# Reading a minibinder interface on a bacterial CdiI immunity protein

The target, a bacterial CdiI immunity protein domain-containing protein: MSKDTILSKIDSVLLYFHNNSEPMAKTIYDKYFKLKSCIENDNLKYNLINGSVRAYLDAFNDWDNPILGTMGELEKNVALMIESNS

The starting design, a 93-residue minibinder: SEEEKEKRKRELEREIKKLEKKVPDEVIDEAYAIAAQPGSDFSSAEEFARKYGKKKAADAYKIIVLQLKKHEKEEAAEYYEKILKKLEKLPEQ

This is the structural model for those sequences.
């Protein structure tokens, strides 16, 4: 997955959680926001979003939410991006 | 009744916690990410099992099945339980 595609999908997650006041939703938003900044500045060292699908599902009972597919895809591809940079 | 539902949820939570002590968090995290993908099936679970071993993969998918039951998502729980049964039949590496 290209860097541009990863950034576009991060934007989709940020849009989904924007202005959501639930504590876990804010946590997810903040992690994805920081991830975007790290990727844009070539300062990506850790998979900041790892475990975000699990955190969402443990906090909410919305297992059919399409955003979960996007989030899971990002967890995998950010890990691959970090591996290729090392 | 409401009382019976709450007792069942507590039983499921205890089972989940026992499994969470046996499986590293990073393995469980990855199982959730794989399972939540649209069209996730046994092929995805089998690849995951090749990476972490049959026992860890089955335990991680069991956590997912139990969480789905706790949230009263019975159709989804049944789907992933079928995947779990196939994982349990994989040969050891």
């Amino acid at each position: 997955m290209s860097k541009d595609t990863i950034l576009s999908k991060i934007d989709s997650v940020l849009l989904y959680f924007h202005n959501n006041s639930e504590p876990m939703a804010k946590t997810i938003y903040d992690k994805y926001f920081k991830l975007k900044s790290c990727i844009e500045n070539d300062n990506l060292k850790y998979n900041l979003i790892n475990g975000s699908v699990r955190a969402y599902l443990d906090a909410f009972n919305d297992w059919d939410n399409p955003i979960l597919g996007t989030m899971g895809e990002l967890e995998k591809n950010v890990a691959l991006m970090i591996e290729s940079n090392s | 009744s409401e009382e019976e539902k709450e007792k069942r949820k507590r039983e499921l939570e205890r089972e989940i916690k026992k499994l969470e002590k046996k499986v590293p968090d990073e393995v469980i995290d990855e199982a959730y990410a794989i399972a939540a993908q649209p069209g996730s099936d046994f092929s995805s679970a089998e690849e995951f099992a090749r990476k972490y071993g049959k026992k860890k993969a089955a335990d991680a998918y069991k956590i997912i099945v139990l969480q789905l039951k706790k949230h009263e998502k019975e159709e989804a729980a049944e789907y992933y339980e079928k995947i779990l049964k196939k994982l349990e039949k994989l040969p050891e590496q």

The site was mostly helical, with target R54, L57 and D58 on one stretch, L68 through K76 on another, and N61 and W63 in the loop between them. Binder helix 2 lay across it. Its D25 and D29, together with E20 from helix 1, formed salt bridges with target R54, while its Y32 reached target R54, L57, D58 and W63. Binder helix 4 met the loop through I64, L68 and H71.

Nothing here was measured; all structures and outcomes are computed predictions. Each variant was made from the best design so far, the parent, and compared with it.

## Helix 5 and the face of helix 2

When E78K was introduced, the prediction was tighter binding. Neither glutamate nor lysine at this helix 5 position kept contact with the target, although binder A36 newly met target W63. The charge reversal may have acted indirectly, but the contacts do not settle the cause. This variant became the parent.

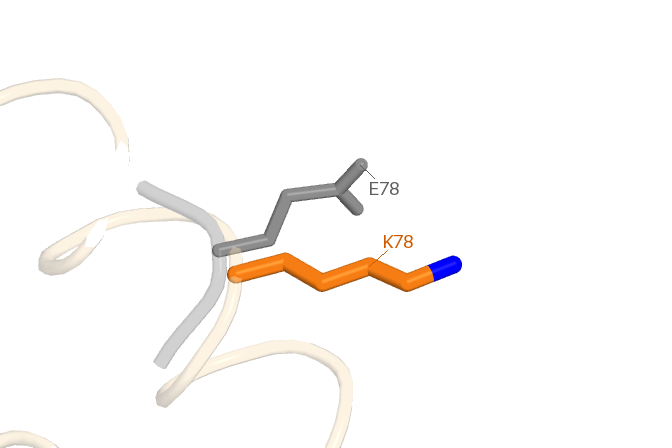
E78K, with the old side chain gray and the new one orange; target residues, blue in close-ups, are too distant to be drawn here. Dashes in these pictures mark polar contacts in a single prediction; the description keeps to bonds found in a majority of the models.

The bottom line on Y32F was essentially unchanged predicted binding. Removing the hydroxyl cost the hydrogen bond to target D58, and the ring traded target W63 for V53 while staying against R54 and L57. The hydroxyl therefore seemed dispensable, perhaps because binder A33, A35 and A36 picked up contacts. The parent kept its tyrosine.

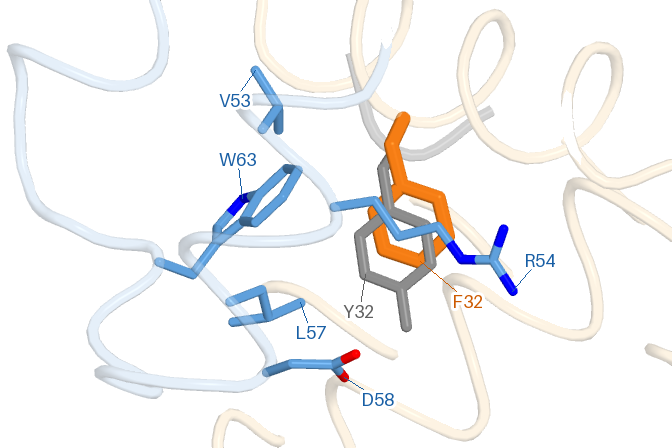
Y32F among target V53, R54, L57, D58 and W63.

Q37S left the binder on par with the parent in modelled binding. Glutamine, in the loop after helix 2, had only grazed target G69, G72 and E73, whereas serine hydrogen-bonded to the backbone of G72 and E73. Losses elsewhere, including binder A36 and I64 leaving target W63, may have cancelled that gain. The mutation was not kept.

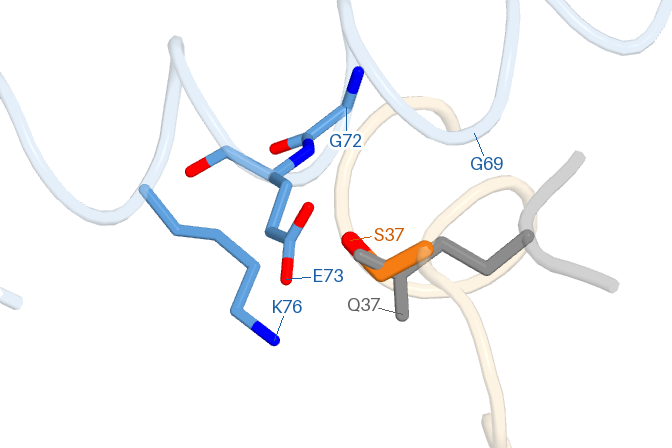
Q37S beside target G69, G72, E73 and K76.

With A33S included, the binder was expected to underperform the parent. Alanine on helix 2 had lightly brushed target V53, G72 and E75. Serine found a hydrogen bond to the G72 backbone, but binder A36 lost target L68. A hydroxyl must shed water to enter an interface, and this bond may not have repaid the cost. Alanine stayed.

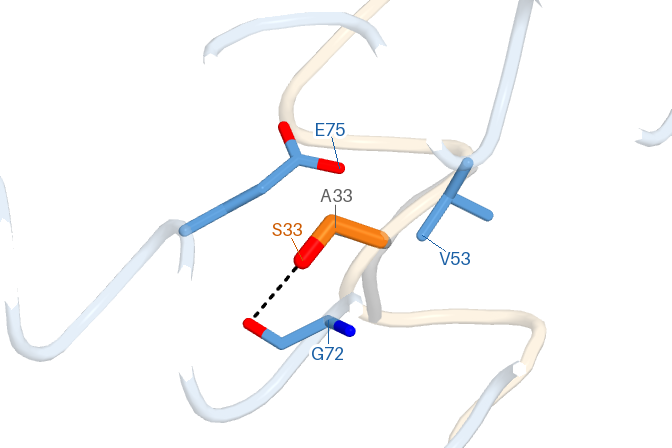
A33S near target V53, G72 and E75.

## Helix 4 and the tryptophan loop

Introducing E47A+L68I gave tighter computed binding. Binder position 47, on helix 3, had no lasting target contact in either form. At binder position 68, isoleucine lay against target W63 as leucine had, while binder Y80 now reached that tryptophan and Y32 settled against target D58. Moving the side-chain branch nearer the backbone may have improved the fit around the indole, though neither mutation was tested alone. Both were carried forward.

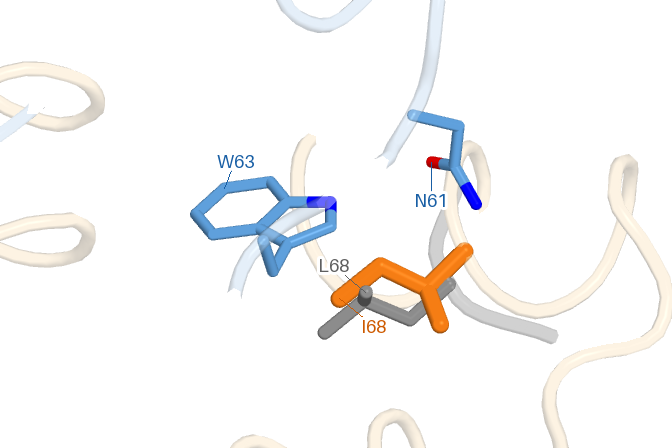
L68I beside target N61 and W63.

For I68L+H71Q, the verdict was poorer predicted binding. The restored leucine still touched target W63. Glutamine kept histidine's contact with target N61 and added hydrogen bonds to W63 and the L57 backbone. However, binder A36 left W63, Y32 fitted less closely against target D58, and D29 lost a hydrogen bond to target N50. The new polar contacts apparently did not compensate, and the parent stood.

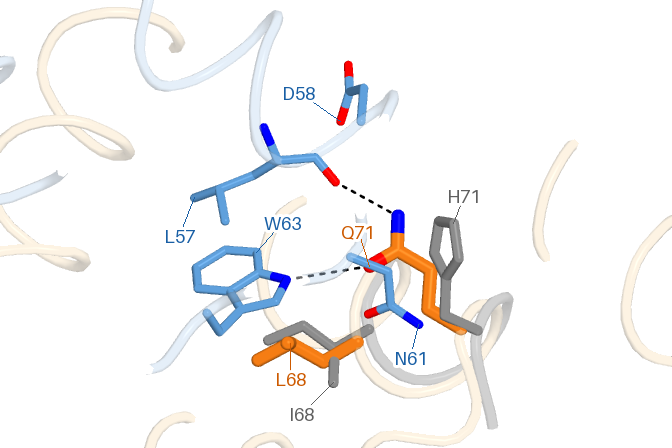
I68L+H71Q with target L57, D58, N61 and W63.

## The charged contacts of helix 2

In modelled binding, A33R+S43G made the binder superior to the parent. Where alanine had scarcely reached target V53 and G72, arginine extended along V53, G72, E75 and K76 and formed a salt bridge with E75. Binder E30 also paired with target K76, although D29 and Q37 gave up hydrogen bonds. Position 43 on binder helix 3 made no steady contact before or after, so arginine was the likelier contributor, without being isolated. The pair entered the parent.

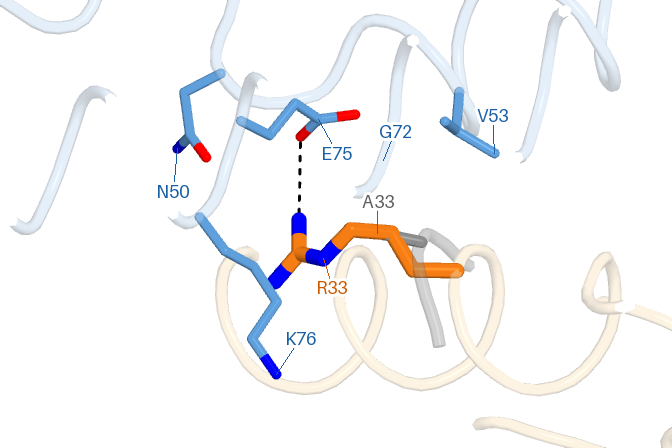
A33R with target N50, V53, G72, E75 and K76.

Carrying D25N+D29E, the binder was predicted to track the parent closely. Both aspartates had formed salt bridges with target R54. Asparagine hydrogen-bonded to it instead, and the longer glutamate lay against target G51 and R54 and hydrogen-bonded to N50. This edge seemed to accept different polar arrangements, and the aspartates were retained.

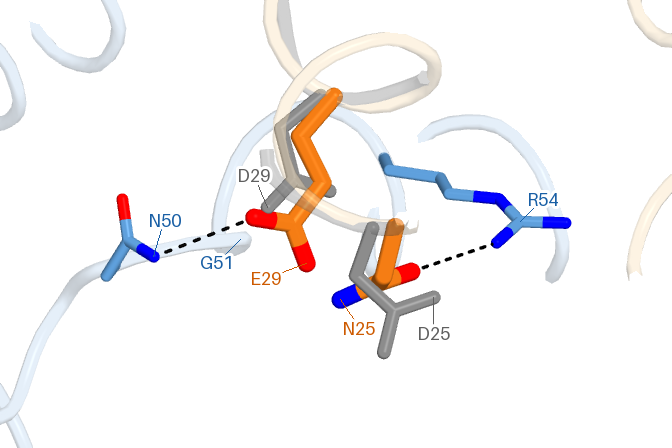
D25N+D29E around target N50, G51 and R54.

Putting in R33A+H71K produced far looser predicted binding. Alanine could not keep the salt bridge to target E75, and the one between binder E30 and target K76 went too. On helix 4, lysine still met target N61 but lacked histidine's hydrogen bond to the D58 backbone. Either mutation could have contributed, and both were discarded.

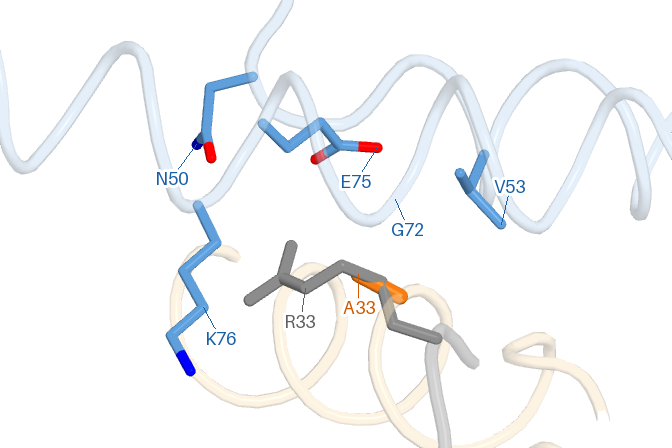
R33A facing target N50, V53, G72, E75 and K76.

## The aromatic centre and its flanks

The upshot of A35K+Y80E was much poorer computed binding. Lysine on helix 2 touched target W63 as alanine had, but glutamate on helix 5 lost the tyrosine's contact with it. Binder Y32, A36 and I64 also came away from the indole. Placing charges in this largely nonpolar enclosure probably disrupted it, and the variant was dropped.

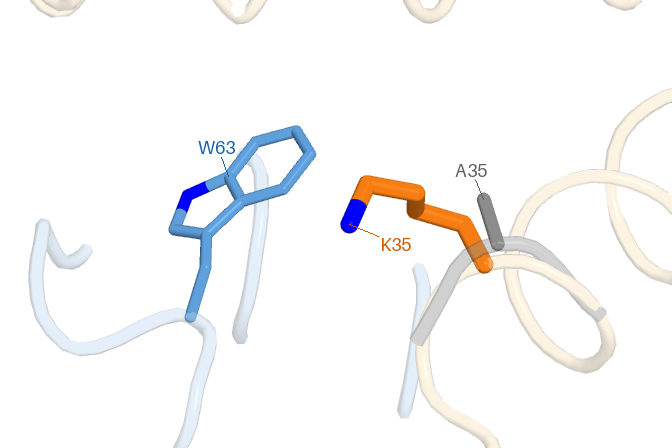
A35K next to target W63.

R33T+Q67L left the binder far inferior to the parent in predicted affinity. Threonine still touched target V53 and G72 but fell short of E75 and K76, and binder E30 again lost its salt bridge. Leucine on helix 4 lay against target D58 as glutamine had, putting a nonpolar group beside a carboxylate. The result fitted a role for arginine's reach and charge, though leucine may have shared the blame. Neither was kept.

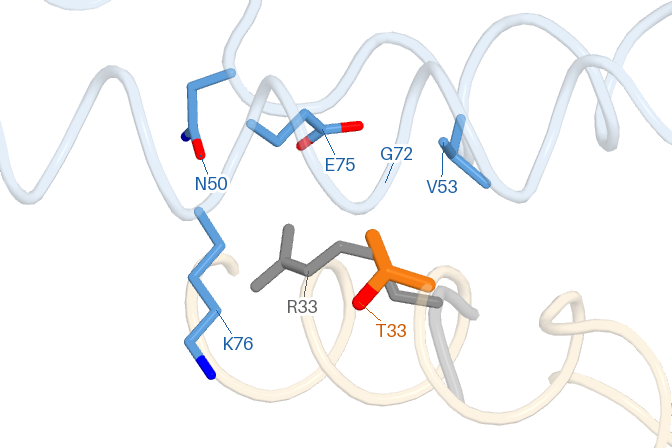
R33T with target N50, V53, G72, E75 and K76.

With Y32D+I64M in place, the binder was expected to fall far behind the parent. Tyrosine had spanned target R54, L57, D58 and W63, and isoleucine had rested against W63. The variant could not be placed reliably on the target, so its contacts are unknown. Exchanging a broad ring for a short acid near target D58 was a plausible cause, inseparable here from the methionine. The parent was retained.

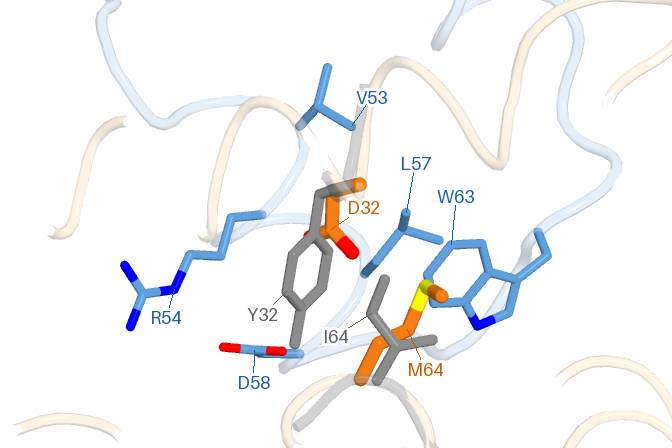
Y32D+I64M laid onto the parent's pose, with target V53, R54, L57, D58 and W63.

Introducing I68A alone loosened predicted binding. Alanine still touched target W63, but binder Y32 lost that residue, and binder E30 and R33 both lost target K76. The bulk of isoleucine may thus have helped seat helix 2 as well as cover the indole. Isoleucine stayed.

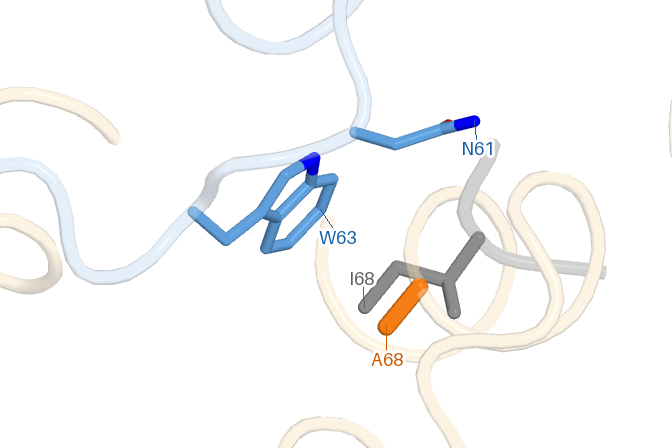
I68A beside target N61 and W63.

The bottom line on E20D+H71E was poorer modelled binding. The shorter acid at position 20 kept its salt bridge with target R54, but binder D25 and D29 lost theirs. Glutamate at 71 still met target N61 and, like lysine earlier, lacked the hydrogen bond to the D58 backbone. Its charge may also have been unwelcome near that aspartate. The pair was set aside.

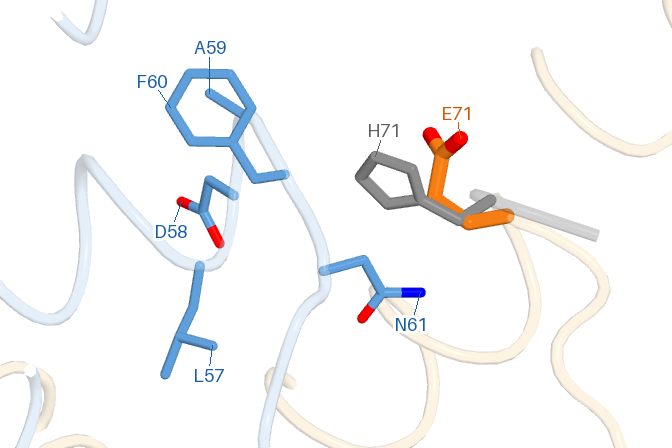
H71E near target L57, D58, A59, F60 and N61.

In computed binding, I68V+Y80H made the binder much weaker than the parent. Valine remained against target W63, but histidine did not hold the tyrosine's contact there, and binder A36 slipped away too. Smaller side chains presumably left the indole less well covered. Both replacements of binder Y80 had accompanied large losses, though neither came alone. The parent was unchanged.

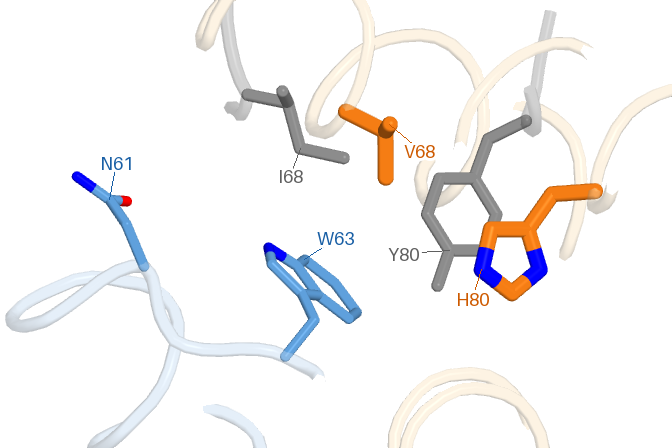
I68V+Y80H with target N61 and W63.

Bearing Y32I+A35G, the binder was predicted to underperform the parent by a wide margin. Isoleucine touched target V53, R54 and W63 but gave up L57 and D58, while glycine only skimmed the W63 that alanine had met. Binder E30 and R33 also lost target K76. Reduced nonpolar surface and glycine's tendency to destabilize helices could both have mattered. The variant was not carried forward.

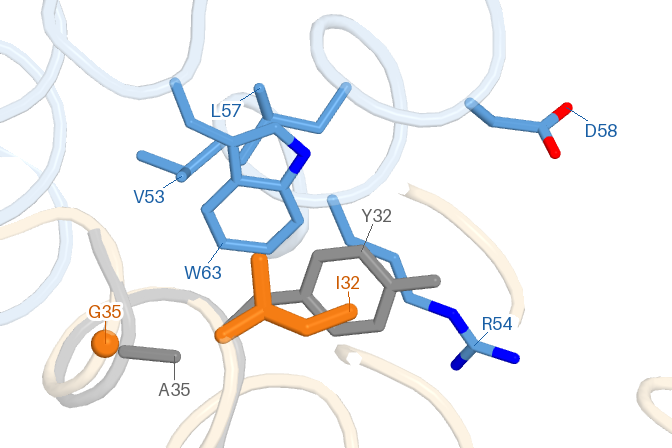
Y32I+A35G among target V53, R54, L57, D58 and W63.

## The whole interface

The best design combined A33R+S43G+E47A+L68I+E78K. It was predicted to bind far better than the start, with a confidently modelled interface.

Its sequence: SEEEKEKRKRELEREIKKLEKKVPDEVIDEAYRIAAQPGSDFGSAEAFARKYGKKKAADAYKIIVLQIKKHEKEEAAKYYEKILKKLEKLPEQ

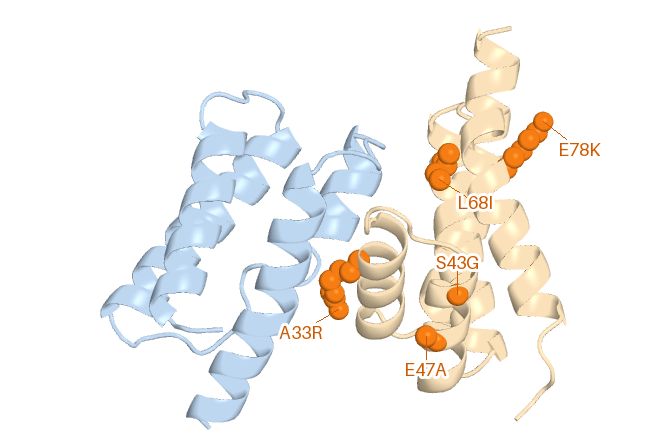
The final complex, with the target pale blue, the binder pale orange and side chains that differ from the start as orange spheres.

The predictions favored a largely nonpolar enclosure for target W63, built from binder Y32, A35, A36, I64, I68 and Y80. Position 32 appeared to need an aromatic ring, with phenylalanine serving about as well as tyrosine, and position 68 did better with isoleucine than alanine. The case for alanine at 35, histidine at 71 and tyrosine at 80 rested on paired mutations.

Around that centre, they favored complementary charge: acids or suitable polar groups at binder 20, 25 and 29 for target R54, arginine at 33 for target E75, and glutamate at 30 for target K76. They also favored lysine over glutamate at binder 78, away from the site. They argued against shrinking or charging the residues around the tryptophan, shortening the arginine, or adding hydrogen bonds at the expense of close packing.